Designing a minibinder for a MerR family regulator

The target is a MerR family DNA-binding transcriptional regulator from Actinomycetes.

Target sequence: MTAEISHDRLNDEDYPAYTMGRAAEMLDTTPTFLRALGEAKLITPLRSEGGHRRYSRYQLRIAARARELVDQGTPVDAACRIIILEDQLDEAQRINEELRTAPSGPHRKTDV

Starting binder: SMSMREFRRMLRREFGGRPRAIKRWAKEQGFRYVQYYEDEDLEAAYEAYLAGNEEDADYYMDFLADLYEAYLAQQ

Here is the predicted structure of the unmutated complex.
Amino acid sequence: MTAEISHDRLNDEDYPAYTMGRAAEMLDTTPTFLRALGEAKLITPLRSEGGHRRYSRYQLRIAARARELVDQGTPVDAACRIIILEDQLDEAQRINEELRTAPSGPHRKTDV
Amino acid sequence: SMSMREFRRMLRREFGGRPRAIKRWAKEQGFRYVQYYEDEDLEAAYEAYLAGNEEDADYYMDFLADLYEAYLAQQ
Repeated sequence: MTAEISHDRLNDEDYPAYTMGRAAEMLDTTPTFLRALGEAKLITPLRSEGGHRRYSRYQLRIAARARELVDQGTPVDAACRIIILEDQLDEAQRINEELRTAPSGPHRKTDV
Repeated sequence: SMSMREFRRMLRREFGGRPRAIKRWAKEQGFRYVQYYEDEDLEAAYEAYLAGNEEDADYYMDFLADLYEAYLAQQ
């Protein structure tokens, strides 16, 4: 079922659908925590014309990951840094895999 | 239903715009995510709002936006 992904704004995980209080409720956390993630540059929510913040579903997933680390005893700034570094490592690994799977010569059925 | 500006005007008329009074009223109305806003931070942001400091007033503005969404959900 792919229809929800292609055209529905509610299925667009980058669409900034959620106010700060609603985001905090969904994560069982506080607006203060979400503000800290912004100050650490982990999440940069869209600001509406009225000046309030709006979060996307993608940003909520990132915040949930940060919440998990903090719940395990990681200071919030360190949790943000860990997640940023994890994203950078994942991207580097993806690039390396693409380079390693470049087209090669014909497959040899009799080799090991 | 009221617009956001009419809603904010009502809060100013009924509660002077004061965060503690508004939060108490919002709890009585069943606005569930209002309890996540801390009184001391709201008061500081409200003072910034009165002073015209838009950046430091953000927390108060977020609070008002959540109240309005809760109000609309109950219409």

Every structure and binding outcome here is a prediction from a computed model, not a measurement.

1. Q: What does E to Q at position 69 do to the starting binder? A: Predicted binding is weaker. In binder helix 5, E69 rests against target T19 and forms a salt bridge with target R54. The mutant has no reliable pose. Glutamine has a similar shape but no charge, which suggests that the charge matters. The starting design remains the running best.

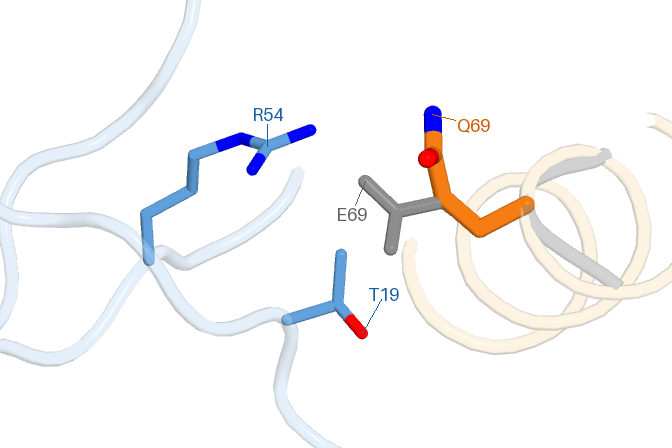
E to Q at position 69, overlaid on the earlier pose, with the old side chain gray, the new one orange and target T19 and R54 blue. The close-ups each come from a single predicted structure, whose polar contacts are dashed; the text counts only contacts that most of the models share.

2. Q: How does Y to L at position 33 fare? A: It ranks lower and is dropped. Y33, in binder helix 3, lies against target G21, R22 and E25, and with leucine the binder cannot be placed with confidence. A branched side chain may fit this target helix less well than a flat ring.

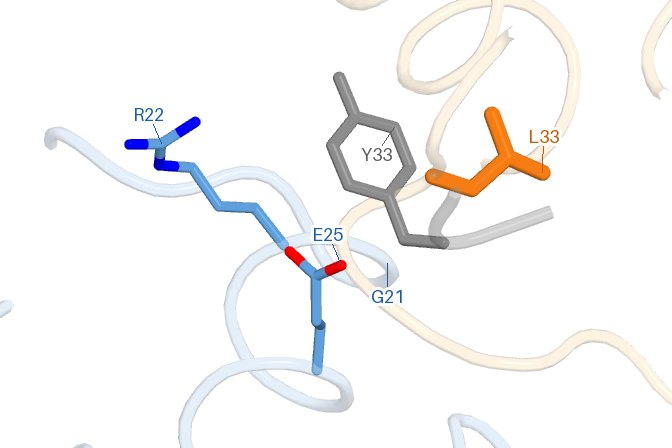
Y to L at position 33, overlaid on the earlier pose, beside target G21, R22 and E25.

3. Q: What about Y to A at position 33? A: Predicted binding is much stronger, and this mutant becomes the running best. A33 touches only target G21, but contacts appear elsewhere: binder Y37 hydrogen-bonds to the target G21 backbone, binder D58 pairs with target R53, and binder Y59 meets target M20. A methyl group may let the binder settle in a way that neither tyrosine nor leucine allows.

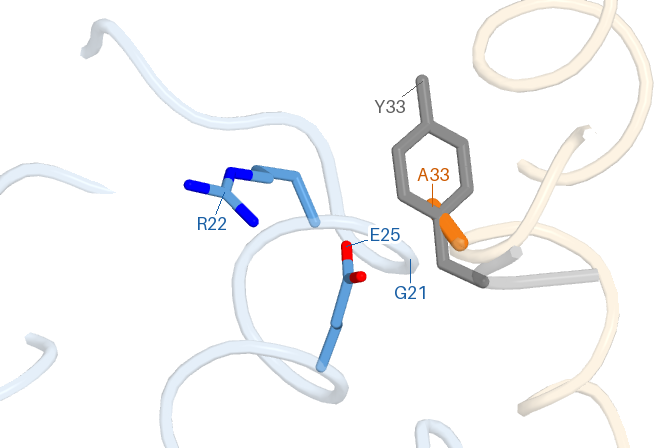
Y to A at position 33, with target G21, R22 and E25.

4. Q: What follows from Y to F at position 36? A: The calculation disfavors it. Y36 in binder helix 3 contacts target A24, E25 and P31, whereas phenylalanine keeps only P31. Binder D58 also loses its salt bridge to target R53, and binder D66 its packing against target T19. The hydroxyl may help position the ring and, through it, the rest of the binder.

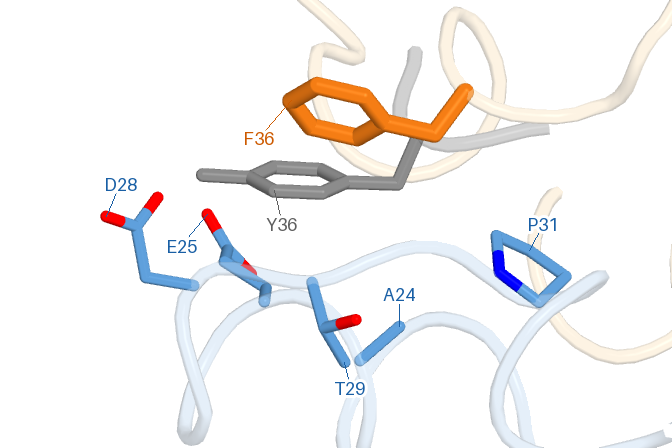
Y to F at position 36, with target A24, E25, D28, T29 and P31.

5. Q: How do R to K at position 32 and D to E at position 41 fare together? A: The mutant ranks about level with the running best and is not kept. Binder R32 (helix 3) has a salt bridge to target E25, and binder D41 (helix 4) a hydrogen bond to target T32; their replacements only graze the target. Binder Y59 also leaves target M20. A new hydrogen bond from binder E38 to target T30 may offset these losses.

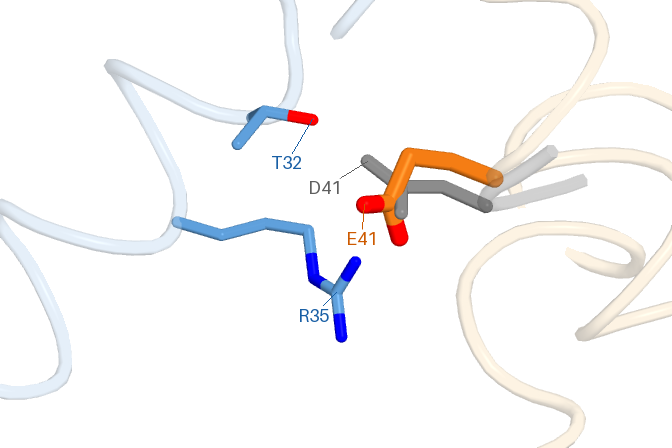
D to E at position 41, with target T32 and R35.

6. Q: What is the effect of R to E at position 8 with E to Q at position 14? A: Predicted binding is essentially unchanged, and neither substitution is retained. Both sites lie in binder helix 1 and make no lasting target contact before or after, which probably explains why the altered charges are tolerated.

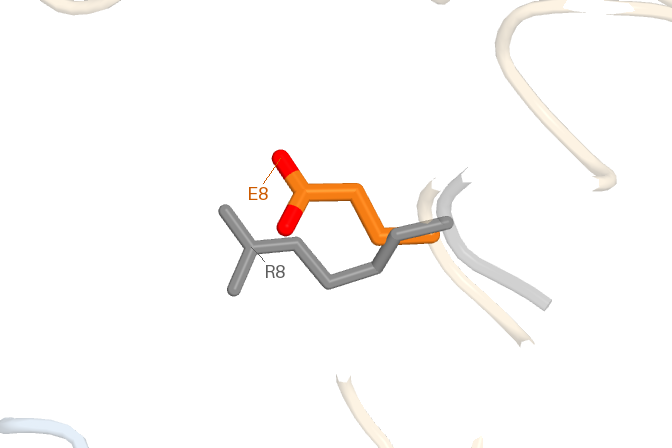
R to E at position 8, with no target residue near enough to draw.

7. Q: How does D to N at position 66 compare with the running best? A: It ranks far lower. D66 in binder helix 5 sits against target T19 and G21, hydrogen-bonding to T19 and to the backbone of G21 and R22. The mutant has no dependable pose. Backbone NH groups at the start of a helix suit a negative carboxylate, and neutral asparagine is probably a poor substitute.

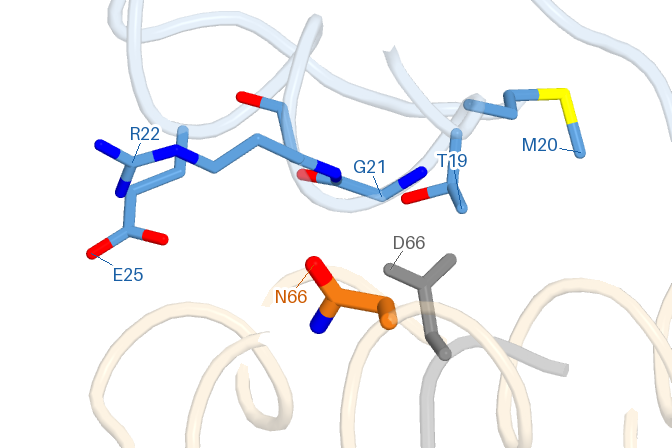
D to N at position 66, with target T19, M20, G21, R22 and E25.

8. Q: What happens with Y to L at position 37? A: The substitution is predicted to weaken binding greatly. From a binder loop, Y37 covers target G21 and P31 and hydrogen-bonds to the G21 backbone. With leucine, the binder's placement is uncertain. Leucine has neither the ring nor the hydroxyl, and either loss could be responsible.

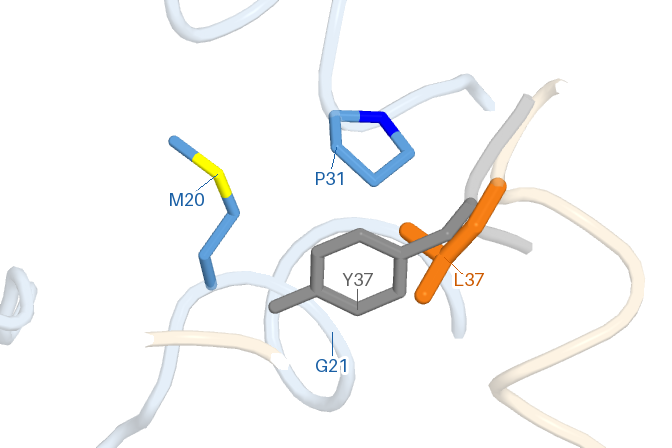
Y to L at position 37, overlaid on the earlier pose, beside target M20, G21 and P31.

9. Q: Where does D to P at position 62 rank? A: Far lower than the running best, with no convincing pose. D62 in binder helix 5 contacts target M20, H52 and R53, making both a salt bridge with R53 and a hydrogen bond to its backbone. A proline side chain can supply neither polar interaction, and it may also distort the helix.

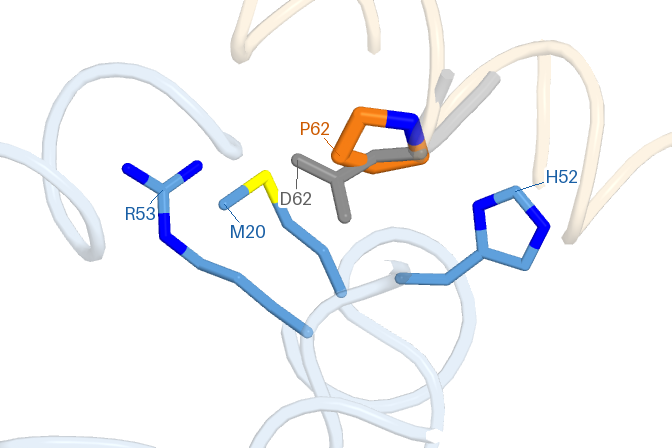
D to P at position 62, with target M20, H52 and R53.

10. Q: What does A to D at position 57 do? A: It is predicted to strengthen binding and is carried forward. Neither residue at this binder loop position touches the target consistently, and neighboring binder D58 loses its salt bridge with target R53. The contacts do not explain the gain.

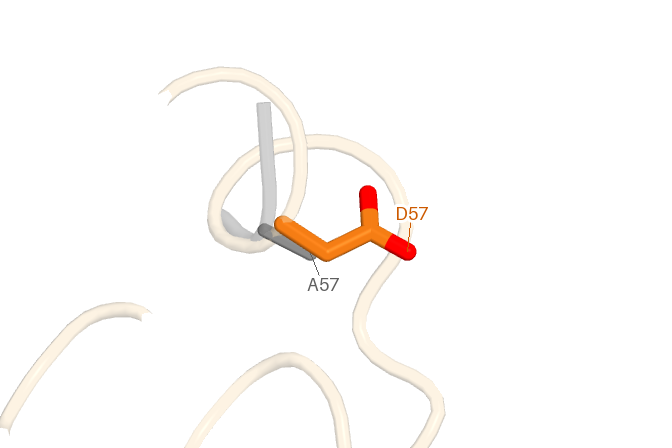
A to D at position 57, with no target residue near enough to draw.

11. Q: How does M to E at position 61 fare? A: It ranks about the same, so the running best keeps methionine. M61 in binder helix 5 only brushes target G50 and H52, and glutamate brushes H52 alone, suggesting a peripheral site. Binder Y37 loses its hydrogen bond to target G21, and binder D62 its packing against target H52, at no evident cost.

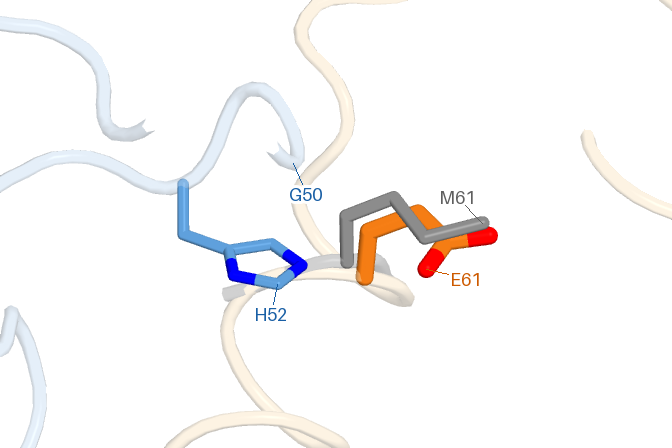
M to E at position 61, with target G50 and H52.

12. Q: What results from D to Y at position 58 together with Q to N at position 74? A: The calculation favors the pair, and both enter the running best. In the binder loop, position 58 trades a salt bridge with target R47 for packing against target G51, whose lack of a side chain can let a ring come close. Binder D57 gains a salt bridge to target R53, and binder E69 a hydrogen bond to target T19. Position 74, in helix 5, has no persistent target contact either way. Y58 is thus the likelier contributor, though neither substitution is tested alone.

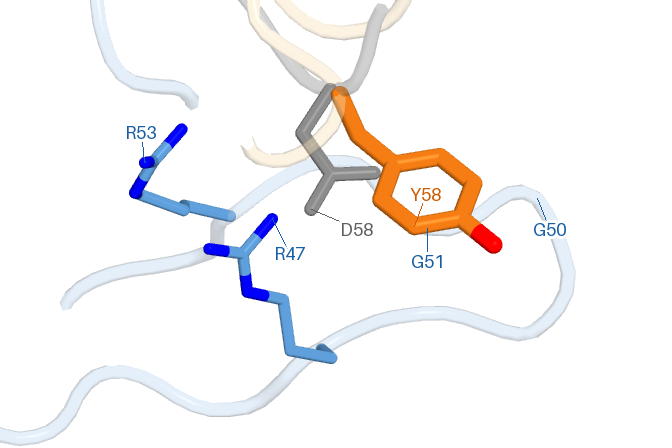
D to Y at position 58, with target R47, G50, G51 and R53.

13. Q: What is the effect of D to S at position 62? A: Predicted binding is much weaker, and no trustworthy pose emerges. Serine is short and neutral, so it cannot reproduce the salt bridge from binder D62 to target R53 and offers less surface to target M20 and H52. Since serine and proline both fare badly, losing the aspartate is a simpler explanation than helix distortion alone.

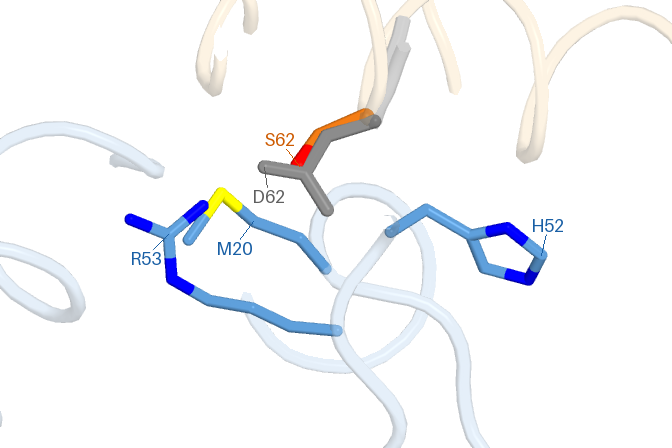
D to S at position 62, overlaid on the earlier pose, beside target M20, H52 and R53.

14. Q: How does Y to Q at position 58 compare with the running best? A: It is strongly disfavored by the calculation. Binder Y58 lies against target G51, while the glutamine mutant cannot be placed reliably. A flexible polar chain probably cannot replace the broad face of the ring on this target strand.

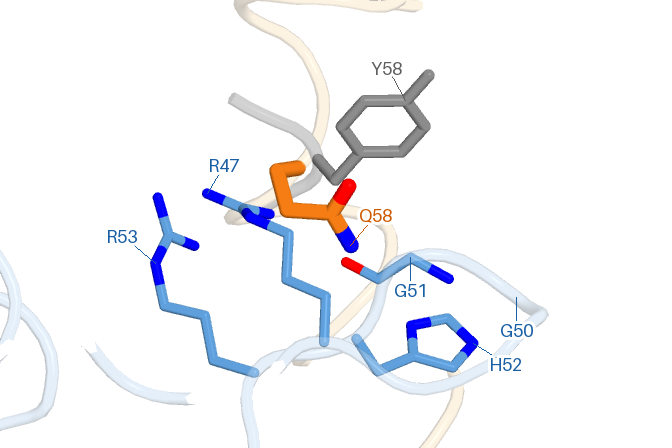
Y to Q at position 58, with target R47, G50, G51, H52 and R53.

15. Q: What happens with D to E at position 57? A: The mutant ranks far lower. In the running best, binder D57 now forms salt bridges with target R35 and R53 and a backbone hydrogen bond to target R47. Glutamate holds no stable contact. Binder Y58 gains packing against target R47, but binder R32 loses its salt bridge to target E25, and binder E69 its hydrogen bond to target T19. Because the charge is unchanged, the extra length is the likely problem.

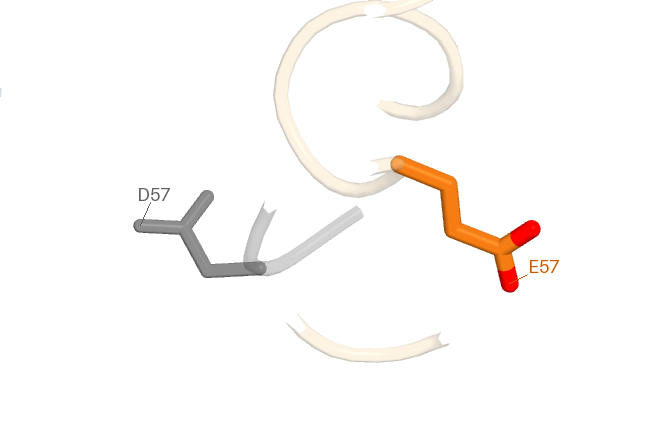
D to E at position 57, with the old binder overlaid on the new pose and no target residue near enough to draw.

16. Q: What about D to W at position 57? A: Predicted binding is far weaker, and the pose is uncertain. Tryptophan cannot form the salt bridges that binder D57 makes with target R35 and R53, and its bulk may crowd the loop near target R47. Together with the glutamate mutant, this suggests that the site suits a short acid.

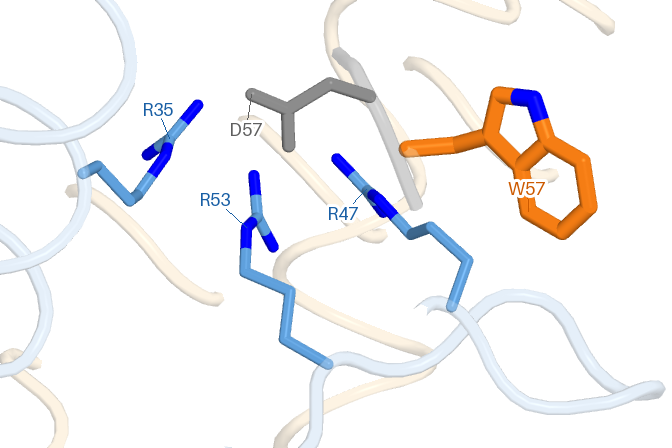
D to W at position 57, overlaid on the earlier pose, beside target R35, R47 and R53.

17. Q: How do A to D at position 33 and Y to D at position 58 fare together? A: They rank far lower, give no reliable pose and are discarded. In the running best, binder A33 nestles against target G21 and R22, and binder Y58 against target G51. Aspartate at 33 might be repelled by nearby target E25, while aspartate at 58 removes the ring. Their effects cannot be separated, although earlier designs hold a pose with D58.

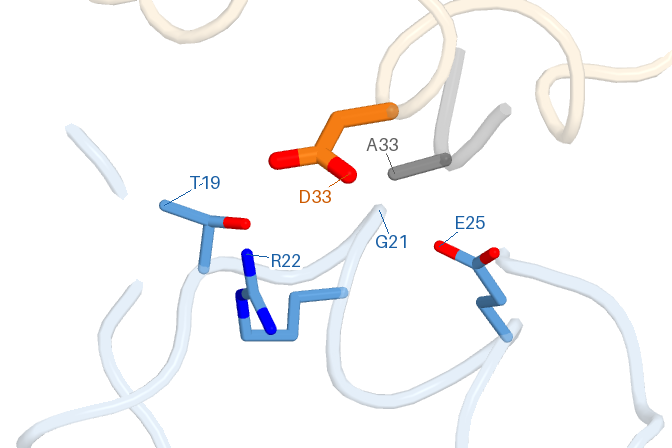
A to D at position 33, with target T19, G21, R22 and E25.

The best design overall is mutant 12, which ranks far higher than the start and has a confidently predicted interface. It carries Y to A at position 33, A to D at position 57, D to Y at position 58 and Q to N at position 74.

Final binder: SMSMREFRRMLRREFGGRPRAIKRWAKEQGFRAVQYYEDEDLEAAYEAYLAGNEEDDYYYMDFLADLYEAYLANQ

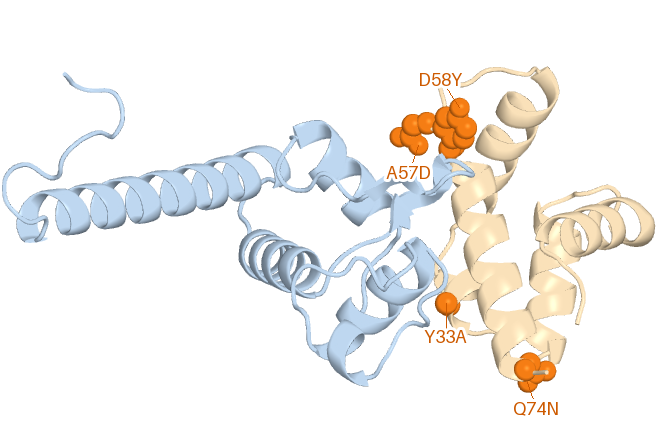
The whole final complex, with the target pale blue, the binder pale orange and side chains that differ from the start as orange spheres.

For this target, the predictions favor precisely placed acids on the binder: D57 at target R35 and R53, D62 at target R53, D66 at target T19 and the G21 and R22 backbone, and E69 at target R54. They also favor a small alanine at binder position 33, facing target G21 and R22, and tyrosines for packing: Y36 against target A24 and E25, Y37 against target G21 and P31, and Y58 against target G51. Binder Y59 lies on target M20, P31 and R35, and binder A65 on target H52, but neither is varied. Binder positions 8, 14, 32, 41 and 61 tolerate the substitutions tried.

The predictions disfavor removing the charge at binder positions 62, 66 or 69, putting glutamate or tryptophan at 57, putting leucine at 33, and giving up the tyrosines at 36, 37 or 58. Even conservative swaps such as D to E, D to N and Y to F can weaken predicted binding at closely fitted sites.